# Sequence changes in an antibody Fv against a DUF1161 domain-containing protein

The binder covers one continuous patch of its target, a DUF1161 domain-containing protein from *Solimonas*. The patch has a helical face running from target Lys21 to Glu35, the loop around target Arg40, and the neighbouring strand from target Tyr42 to Leu46, with target Leu68 beside it. It mixes charge with grease: target Glu24, Glu25 and Glu35 are acidic, Lys21, Arg40 and Arg45 are basic, and Gly27, Ala28, Ala32 and Leu44 offer small or nonpolar surface.

Target sequence: MRHILLGTVLATMATPALPAKACEELGAEISAKIEAKGIRGYSLRLVPAAQVGDQTVVGSCESGAMKLVYRRQ

The binder is an antibody Fv. H: marks its heavy chain and L: its light chain, and residues are numbered sequentially along each chain rather than by an antibody scheme.

Starting design: VH: EVQLVQSGAEVKKPGESLKISCKGSGYTFTSYAIGWVRQMPGKGLEWMGIIYLDDSDTRYSPSFQGQVTISADKSISTAYLQWSSLKASDTAMYYCARQDFPSAQFAFDIWGQGTMVTVSS VL: DIQMTQSPSTLSASVGDRVTITCRASQSVLGARAWYQQRPGKAPKLLIYKFSTRASGVPSRFSGSGSGTEFTLTISSLQPDDFATYYCQHYNFYNKRWTFGQGTKVEIK

Folding the sequences together gives this model.
Amino acid sequence: MRHILLGTVLATMATPALPAKACEELGAEISAKIEAKGIRGYSLRLVPAAQVGDQTVVGSCESGAMKLVYRRQ
Amino acid sequence: EVQLVQSGAEVKKPGESLKISCKGSGYTFTSYAIGWVRQMPGKGLEWMGIIYLDDSDTRYSPSFQGQVTISADKSISTAYLQWSSLKASDTAMYYCARQDFPSAQFAFDIWGQGTMVTVSS
Amino acid sequence: DIQMTQSPSTLSASVGDRVTITCRASQSVLGARAWYQQRPGKAPKLLIYKFSTRASGVPSRFSGSGSGTEFTLTISSLQPDDFATYYCQHYNFYNKRWTFGQGTKVEIK
């Protein structure tokens, strides 16, 4: 969900892609690399940067606002 | 030619066991995964589970966990779907389908012709 | 688990029409998407995978798009062979599970 910016004023460099699209593509690339190594006992999640805590970050998107976090299961 | 060829149609009674097969040819069987998909008469596709043929890692949809067993015999390039005790509600078309996990397709690129299973008293 | 809901469930169209089928996920979960075609009495056939990539041999009139919870399959000019049922599919990167939509039947008008 796009946060309601003061986007009212901004010289909107309109984001050329929907907020989730680049993150989805990055997630697929990372999952592909992991699974190509035969590793399937993991989860990959997209979380806001502020909610990462001590989770393992394997990717970043939306100009750093969103992080891809990895956990072995 | 890359193919998945399934075993023939089955007519069974409730309570009987059944094992149907899916044989891959024209490609390196152990480099891919085989998923199983149910289609009840007049209904949509339902993912049942998958076996990764490199290490035999097997995963099930929650709806089918404990209801069926997915297995394979790598020496004859064949995957299996089996029931220990069939129910009338198992009447459906069953497809096997190949998934190219190393290429990260996340989808089923080759499908068998289907095996019709009819379970009636 | 994610539910995938397609709309419309049934669609009547003529040869040459532009057809759009929508698939909506019940929640936003990181994953990949695919679309399949199933002609009457036949096995499903992969059309689109990994968001918008056409499978080998699939005509360019088929295209996929969308992100987040909403995905579309578009047939730019419907052909006689395109009267079939179409299924969307989601692969969930979190739990490694596959989910099909309930299907959209495209019928001749």

Every structure and every outcome described here is computed; none has been measured.

In the starting design, H:Asp54 and H:Asp55 form salt bridges with target Arg40, L:Arg33 pairs with target Glu24, and L:Phe93 sits against the helix at target Gly27, Ala28 and Ser31. Each variant below is compared with the working design, meaning the best design so far.

## 1. H:Phe101 to Tyr

This variant changes H:Phe101, in CDR-H3, to Tyr. It ranks far better by the model and becomes the working design. The original Phe only grazes target Glu35 and Arg40. The new Tyr lies firmly against both and adds a hydrogen bond to target Arg40. A likely reason is that the hydroxyl gives an aromatic ring something polar to offer between two charged residues. Elsewhere, L:Leu30 gains contacts with target Cys23 and Leu46, while L:Tyr91 loses its hydrogen bond to target Glu35.

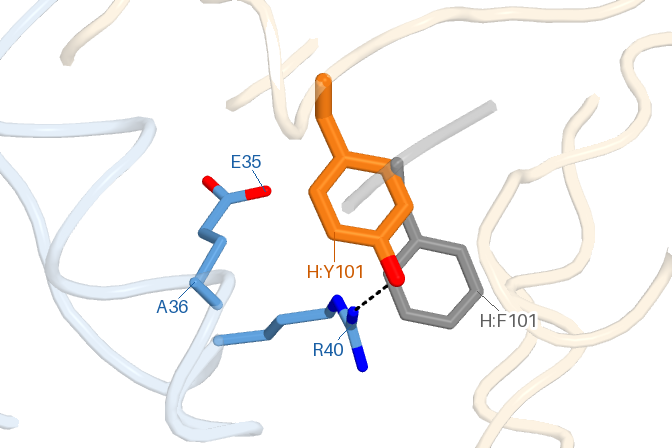
H:Phe101 to Tyr near target Glu35, Ala36 and Arg40, with the old side chain in gray, the new one in orange and the target's residues in blue. Here and below, any dashes link polar atoms that lie close in one sampled model; the text counts only contacts that most of the models share.

## 2. L:Phe93 to Pro

Here L:Phe93, in CDR-L3, becomes Pro. The mutation is predicted to be severely damaging, and the working design stands. Before the change, the Phe ring rests on target Gly27 and Ala28, and its backbone pairs with the backbone of target Leu44. With Pro, the model finds no dependable placement for the binder. Pro has no aromatic ring and no backbone N–H to donate, so both kinds of contact are probably compromised.

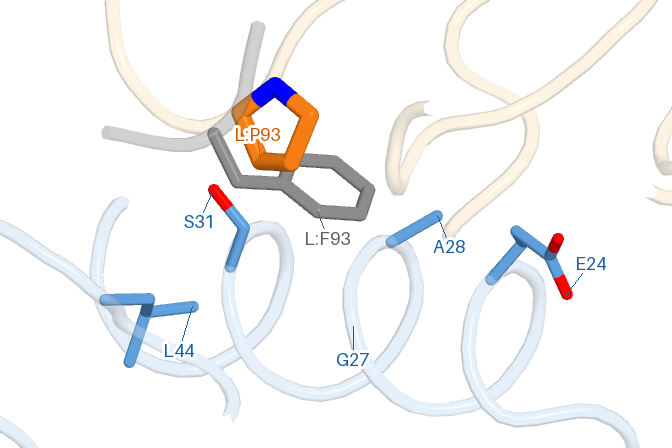
L:Phe93 to Pro, with target Glu24, Gly27, Ala28, Ser31 and Leu44.

## 3. L:Lys50 to Arg

The mutation replaces L:Lys50, in CDR-L2, with Arg. The variant ranks worse in the model and is not carried forward. Lys50 lies against target Ala28, whereas Arg50 merely brushes target Ala28 and Glu29. Across the interface, H:Tyr101 loses its contacts with target Glu35 and Arg40, although H:Asp57 gains a salt bridge with target Arg40. Both side chains are positively charged, so the difference is more likely one of size and shape than of charge.

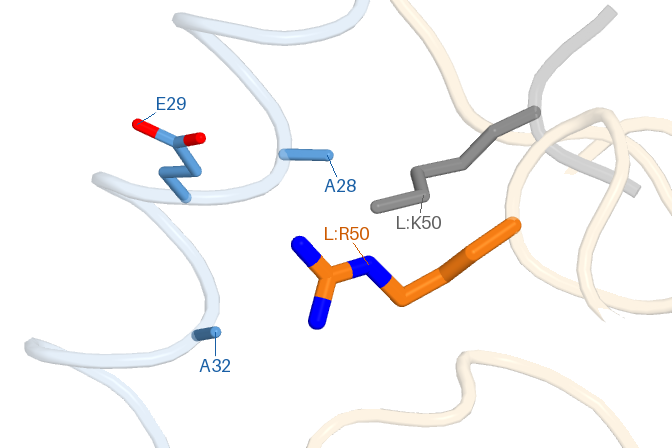
L:Lys50 to Arg beside target Ala28, Glu29 and Ala32.

## 4. L:Phe51 to Tyr

L:Phe51, also in CDR-L2, is changed to Tyr. The mutation is predicted to be tolerated, ranking about level with the working design, which is kept. Phe51 sits against target Lys21 and Glu24. Tyr51 keeps both contacts and adds a hydrogen bond to target Glu24. The ring seems to supply most of what this position needs, and the extra polar contact brings no clear predicted benefit.

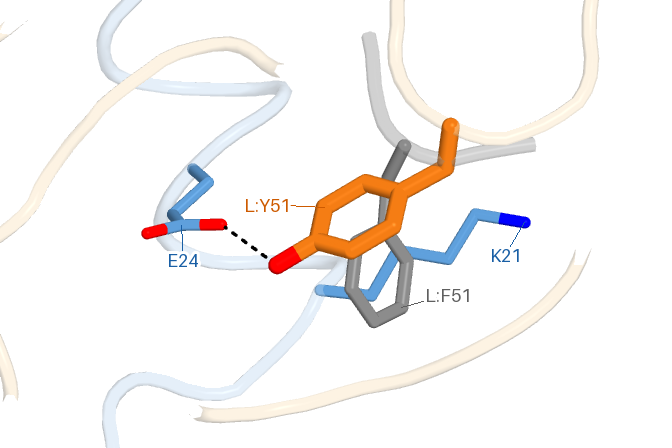
L:Phe51 to Tyr beside target Lys21 and Glu24.

## 5. H:Tyr52 to Leu, L:Gly31 to Gln, L:Arg33 to Trp and L:Tyr94 to Arg

These four mutations, made together, give a variant far less likely to bind, by the model; the working design is unchanged. In that design H:Tyr52 rests on target Arg40, L:Gly31 grazes target Glu24, L:Arg33 forms a salt bridge with target Glu24, and L:Tyr94 covers target Ser43 and Arg45. None of the replacements reaches a reliable modelled position. The charge changes are plausible contributors: Trp33 cannot pair with target Glu24, and Arg94 brings a positive charge towards target Arg45. The individual effects cannot be separated.

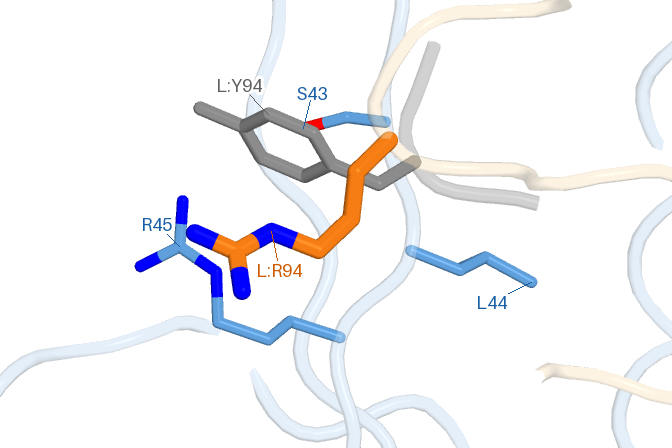
L:Tyr94 to Arg near target Ser43, Leu44 and Arg45, with the variant laid onto the earlier design's pose.

## 6. H:Asp54 to Trp, L:Gly31 to Lys, L:Arg33 to Lys and L:Tyr94 to Leu

This combination also ranks far worse in the model, and none of it is retained. H:Asp54, in CDR-H2, starts in a salt bridge with target Arg40; L:Arg33 and L:Tyr94 start in the contacts described above. Once more, no trustworthy arrangement emerges. Lys33 keeps its positive charge, but Trp54 removes an acid facing target Arg40, which may be part of the problem. The combination does not show how much each mutation matters.

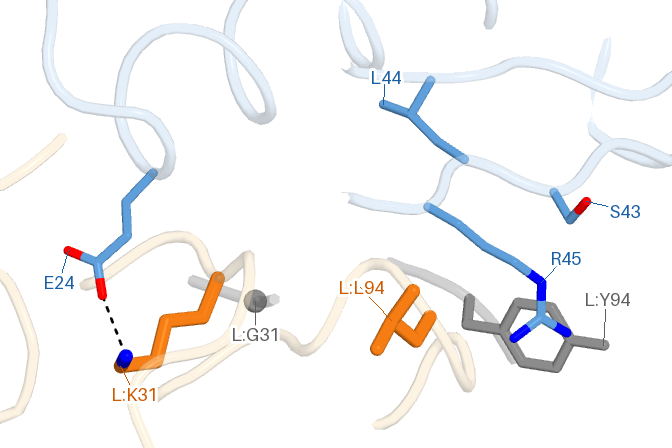
L:Tyr94 to Leu and L:Gly31 to Lys, with target Glu24, Ser43, Leu44 and Arg45.

## 7. H:Asp54 to Tyr, H:Arg59 to Leu, L:Gly31 to Asn and L:Lys96 to Ala

Together, these mutations are predicted to be strongly damaging, and the working design remains in place. Two of the positions hold the target backbone: the H:Arg59 side chain hydrogen-bonds to the backbone of target Arg40, and the L:Lys96 side chain does the same at target Tyr42. Leu59 and Ala96 cannot make side-chain hydrogen bonds, and Tyr54 gives up an acid near target Arg40. Such losses could explain why the model offers no secure pose, but the blame cannot be divided among them.

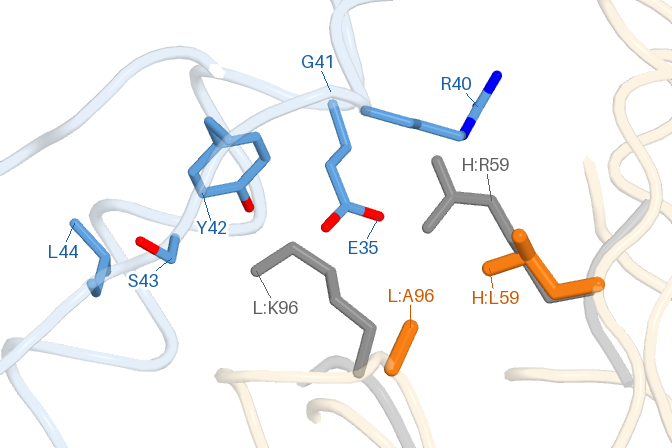
L:Lys96 to Ala and H:Arg59 to Leu near target Glu35, Arg40, Gly41, Tyr42, Ser43 and Leu44, with the variant laid onto the earlier design's pose.

## 8. H:Asp54 to Glu, H:Asp55 to Tyr, L:Gly31 to Pro and L:Phe51 to Tyr

With these four mutations the variant ranks far worse by the model, so the working design carries on. The new residues have no confidently modelled contacts. Glu54 preserves the negative charge, and L:Phe51 to Tyr is tolerated when modelled alone. That leaves two more suspicious changes: Tyr55 loses an acid that pairs with target Arg40, and Pro31 stiffens a loop where Gly is flexible. Either or both may matter.

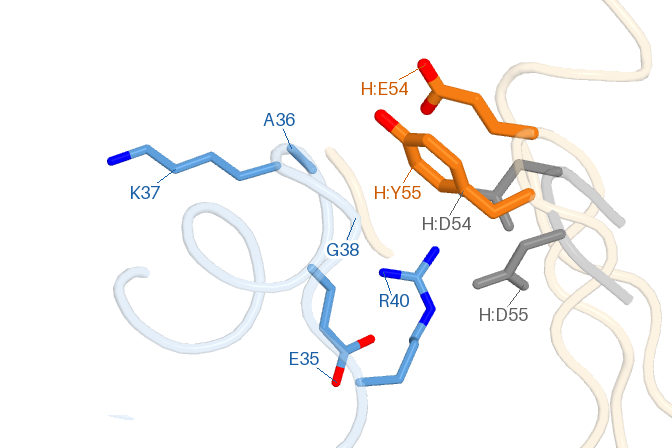
H:Asp55 to Tyr and H:Asp54 to Glu near target Glu35, Ala36, Lys37, Gly38 and Arg40.

## 9. L:Lys96 to Arg

L:Lys96, in CDR-L3, becomes Arg. This ranks better by the model, and the variant is the new working design. Lys96 rests on target Tyr42 and hydrogen-bonds to its backbone. Arg96 still lies against target Tyr42, hydrogen-bonds to target Ser31 and Tyr42, and forms a salt bridge with target Glu35. Arg offers more hydrogen-bonding groups than Lys, which probably helps it serve several partners at once.

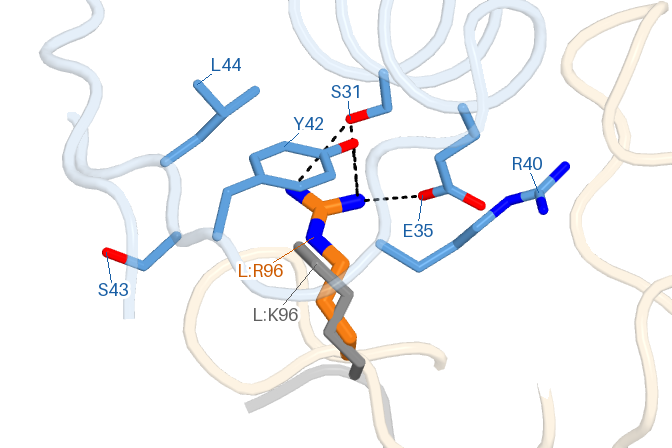
L:Lys96 to Arg, with target Ser31, Glu35, Arg40, Tyr42, Ser43 and Leu44.

## 10. L:Phe93 to His

Position 93 of the light chain changes again, this time from Phe to His. The mutation is predicted to be very damaging and is dropped. His93 keeps the backbone pairing with target Leu44 and the contact with target Ala28, and even gains a hydrogen bond to target Ser31, but it loses target Gly27. L:Arg96 also shifts its contacts, from target Ser31 towards target Arg40. The likely cost is a smaller, more polar ring where the target surface is largely nonpolar.

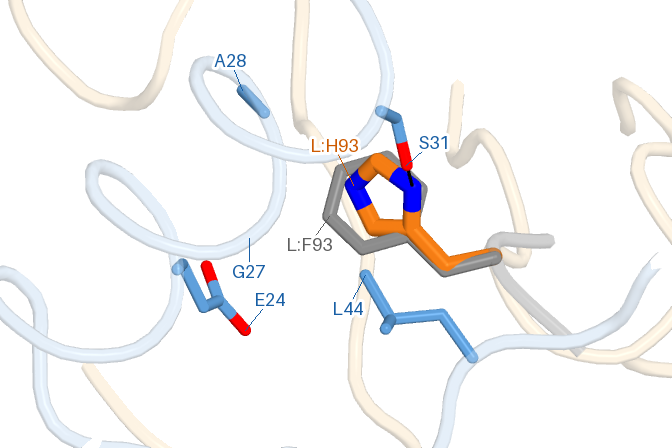
L:Phe93 to His, with target Glu24, Gly27, Ala28, Ser31 and Leu44.

## 11. H:Asp57 to Ala, L:Ala32 to Val, L:Ser52 to Asn and L:Tyr94 to Asp

As a set, these mutations are predicted to be advantageous, and all four are carried forward in the new working design. H:Ala57 now rests on target Arg40, which Asp57 only grazed. L:Val32 adds a slight touch at target Glu24 and Ala28. L:Asn52 gains a hydrogen bond to target Lys21, where Ser52 made only passing contact. L:Asp94 replaces the Tyr contacts on target Ser43 and Arg45 with a hydrogen bond to target Ser43, backbone pairing with target Leu44 and continued contact with target Arg45. An acid beside that basic residue is plausibly favorable, though no salt bridge is modelled. H:Tyr52 also gains a hydrogen bond to target Glu35, while H:Tyr101 loses its contacts with target Arg40. The share owed to each mutation is unknown.

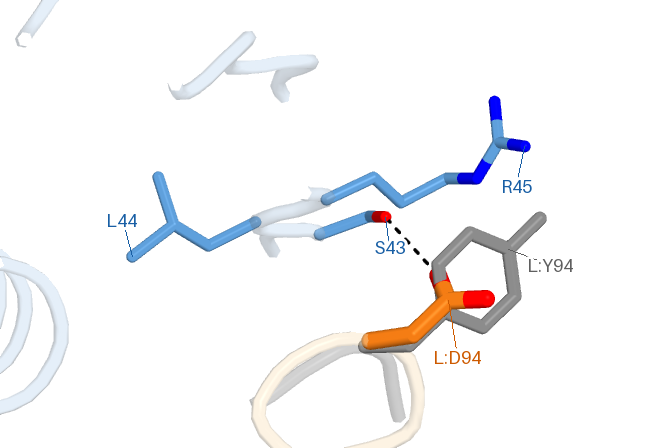
L:Tyr94 to Asp beside target Ser43, Leu44 and Arg45.

## 12. H:Ala57 to Gly, H:Tyr101 to Phe, L:Asn52 to Ser and L:Asp94 to Tyr

This variant ranks far worse in the model, and the working design is kept. Gly57 and Ser52 have no lasting target contact, so the contacts with target Arg40 and Lys21 at those positions disappear. Phe101 moves from target Glu35 to target Arg40, and Tyr94 returns to target Ser43 and Arg45 without the hydrogen bonds of Asp94. H:Tyr52 loses target Glu35 as well. Fewer polar partners for a charged surface may account for the drop, but four simultaneous mutations leave the main cause open.

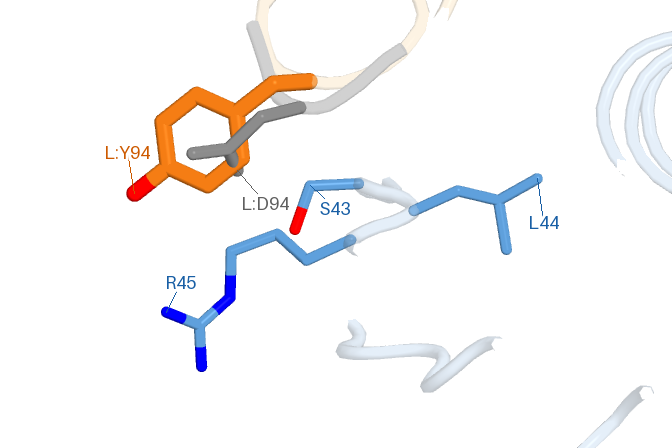
L:Asp94 to Tyr beside target Ser43, Leu44 and Arg45.

## 13. L:Arg96 to Ile

L:Arg96 is replaced by Ile. By the model, the variant is much less likely to bind, and it is not adopted. In the working design, the Arg96 side chain hydrogen-bonds to the backbone of target Arg40 and Tyr42 and to target Gln73, while also resting on target Tyr42. Ile96 retains only the last of these contacts. Its nonpolar side chain cannot replace the hydrogen bonds, which is the most direct explanation for the loss.

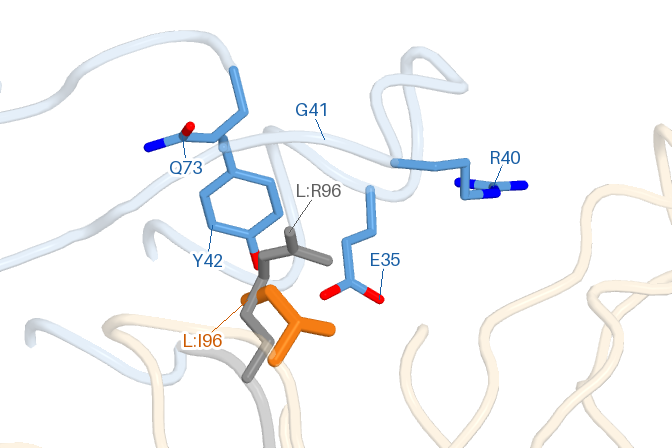
L:Arg96 to Ile near target Glu35, Arg40, Gly41, Tyr42 and Gln73.

## 14. L:Phe51 to Asp, L:Tyr91 to His, L:Phe93 to Trp and L:Asp94 to Val

Combined, these mutations are predicted to be highly damaging, so the working design continues. Asp51 gains a salt bridge with target Lys21 but also places negative charge near target Glu24 and Glu25. His91 has no stable target contact. Trp93 touches more of the target than Phe93 does, including target Glu24 and Leu68, yet Val94 loses the hydrogen bond to target Ser43 and only skims target Leu44. The whole binder also shifts in the model. Repulsion at position 51 is one possible contributor, not an isolated cause.

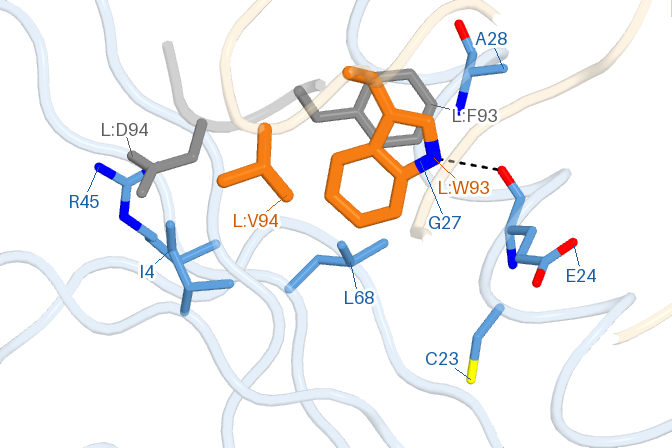
L:Phe93 to Trp and L:Asp94 to Val, with target Ile4, Cys23, Glu24, Gly27, Ala28, Arg45 and Leu68.

## 15. L:Phe51 to Gln, L:Asn52 to His, L:Thr53 to Tyr and L:Arg96 to Pro

This group ranks worse by the model and leaves the working design as it was. Gln51 only grazes target Glu24, to which the Phe51 backbone had hydrogen-bonded. His52 loses target Lys21 altogether, and Tyr53 trades its hydrogen bond to target Lys21 for one to target Glu25. Pro96 still rests on target Tyr42 but lacks the hydrogen bonds of Arg96, a probable part of the cost. H:Arg59 recovers contacts with target Arg40, evidently without full compensation.

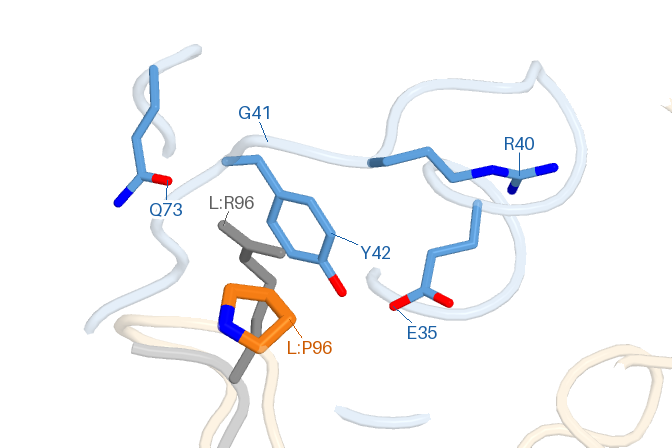
L:Arg96 to Pro near target Glu35, Arg40, Gly41, Tyr42 and Gln73.

## 16. H:Tyr101 to Phe

Here H:Tyr101 alone returns to Phe. The variant ranks far worse by the model and is set aside. Phe101 still sits against target Glu35, so its own contacts do not account for the size of the drop. The losses lie elsewhere: H:Tyr52 leaves target Glu35, L:Phe93 leaves target Leu44, and L:Asp94 loses its hydrogen bond to target Ser43. The missing hydroxyl may matter in this polar setting, but the modelled contacts do not show how.

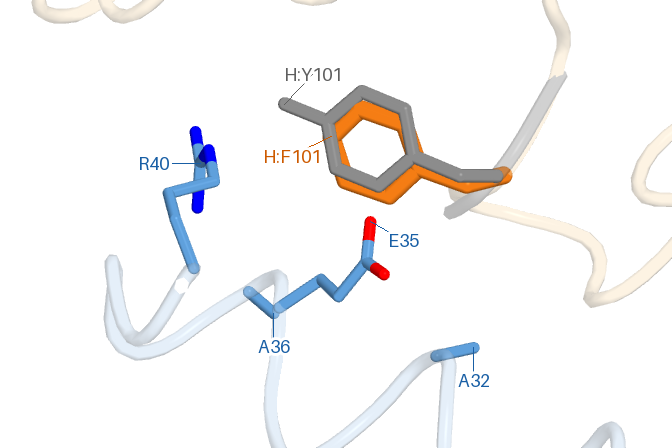
H:Tyr101 to Phe near target Ala32, Glu35, Ala36 and Arg40.

## 17. L:Phe51 to Tyr

The same exchange as in variant 4 is now made in the newer working design. It is again predicted to be neutral, and the existing Phe is retained. The backbone hydrogen bond to target Glu24 survives, and Tyr51 adds contact with target Lys21. In turn, L:Lys50 loses its backbone hydrogen bond to the same lysine. These small changes may roughly cancel, consistent with a position that accepts either aromatic residue.

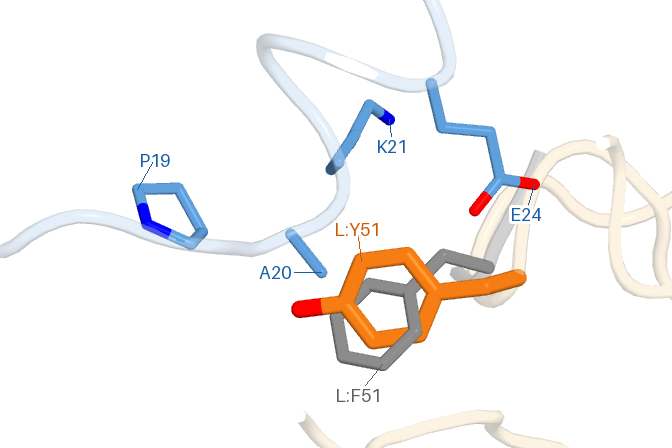
L:Phe51 to Tyr beside target Pro19, Ala20, Lys21 and Glu24.

## 18. H:Asp55 to His

H:Asp55, in CDR-H2, is changed to His. This is predicted to be severely damaging, and the working design is retained. Asp55 forms a salt bridge with target Arg40; His55 merely touches target Gly38. H:Tyr101 gains a hydrogen bond to target Arg40, but H:Tyr52 and H:Phe106 both lose contact with target Glu35. Replacing an acid with a residue that cannot supply negative charge to an arginine is the likely main fault.

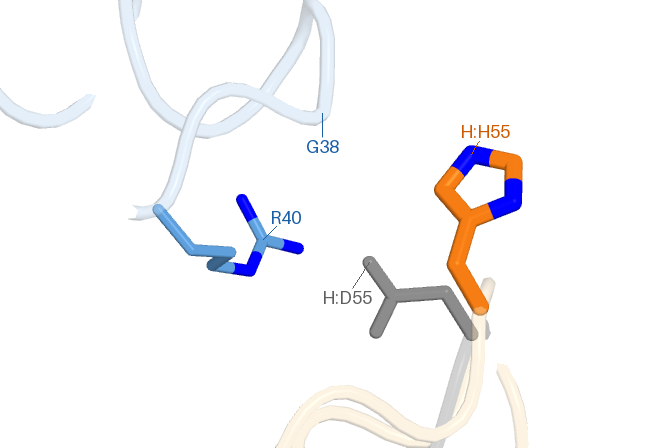
H:Asp55 to His near target Gly38 and Arg40.

## The final design

The best design overall is the one reached with variant 11, and the model ranks it far above the start. It carries H:Asp57 to Ala, H:Phe101 to Tyr, L:Ala32 to Val, L:Ser52 to Asn, L:Tyr94 to Asp and L:Lys96 to Arg.

Final design: VH: EVQLVQSGAEVKKPGESLKISCKGSGYTFTSYAIGWVRQMPGKGLEWMGIIYLDDSATRYSPSFQGQVTISADKSISTAYLQWSSLKASDTAMYYCARQDYPSAQFAFDIWGQGTMVTVSS VL: DIQMTQSPSTLSASVGDRVTITCRASQSVLGVRAWYQQRPGKAPKLLIYKFNTRASGVPSRFSGSGSGTEFTLTISSLQPDDFATYYCQHYNFDNRRWTFGQGTKVEIK

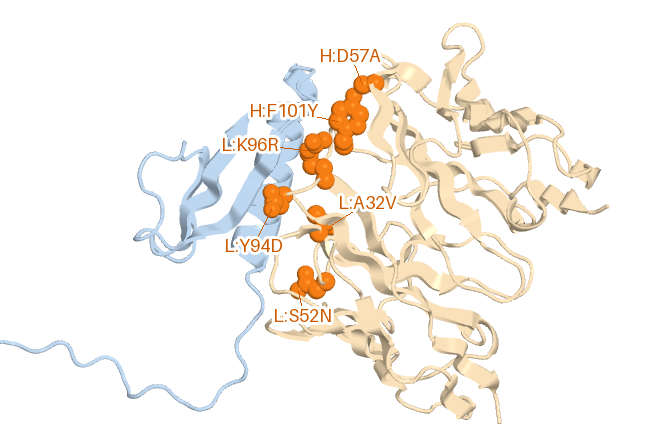
The whole final complex, with the target in pale blue, the binder in pale orange and the side chains that differ from the start shown as orange spheres.

## What this target wants from a binder

The predictions favor acids facing target Arg40. H:Asp55 has the clearest support, because its change to His alone is costly; H:Asp54 makes the same kind of contact but is tested only within groups. Beside them, position H:101 favors Tyr over Phe in both single comparisons.

On the light chain, position 93 favors Phe against the helix. Pro and His each fail alone in the model, and Trp fares badly within a group. Position 96 favors a long, positively charged side chain rich in hydrogen-bonding groups: Arg ranks above Lys, and Ile is a poor substitute. Position 50 favors Lys over Arg. Position 51 accepts Phe or Tyr, while Asp and Gln appear only in losing groups.

Other preferences are less certain. Asn at L:52, near target Lys21, and Asp at L:94, near target Arg45, arrive in a favorable group, but neither is tested alone. L:Arg33 suits target Glu24 by charge, yet its replacements also come only in groups, as do all changes to L:Gly31.

The predictions therefore advise against removing the acid at H:55, the hydroxyl at H:101, the Phe ring at L:93 or the hydrogen-bonding side chain at L:96. They also show that an added contact does not guarantee a better rank.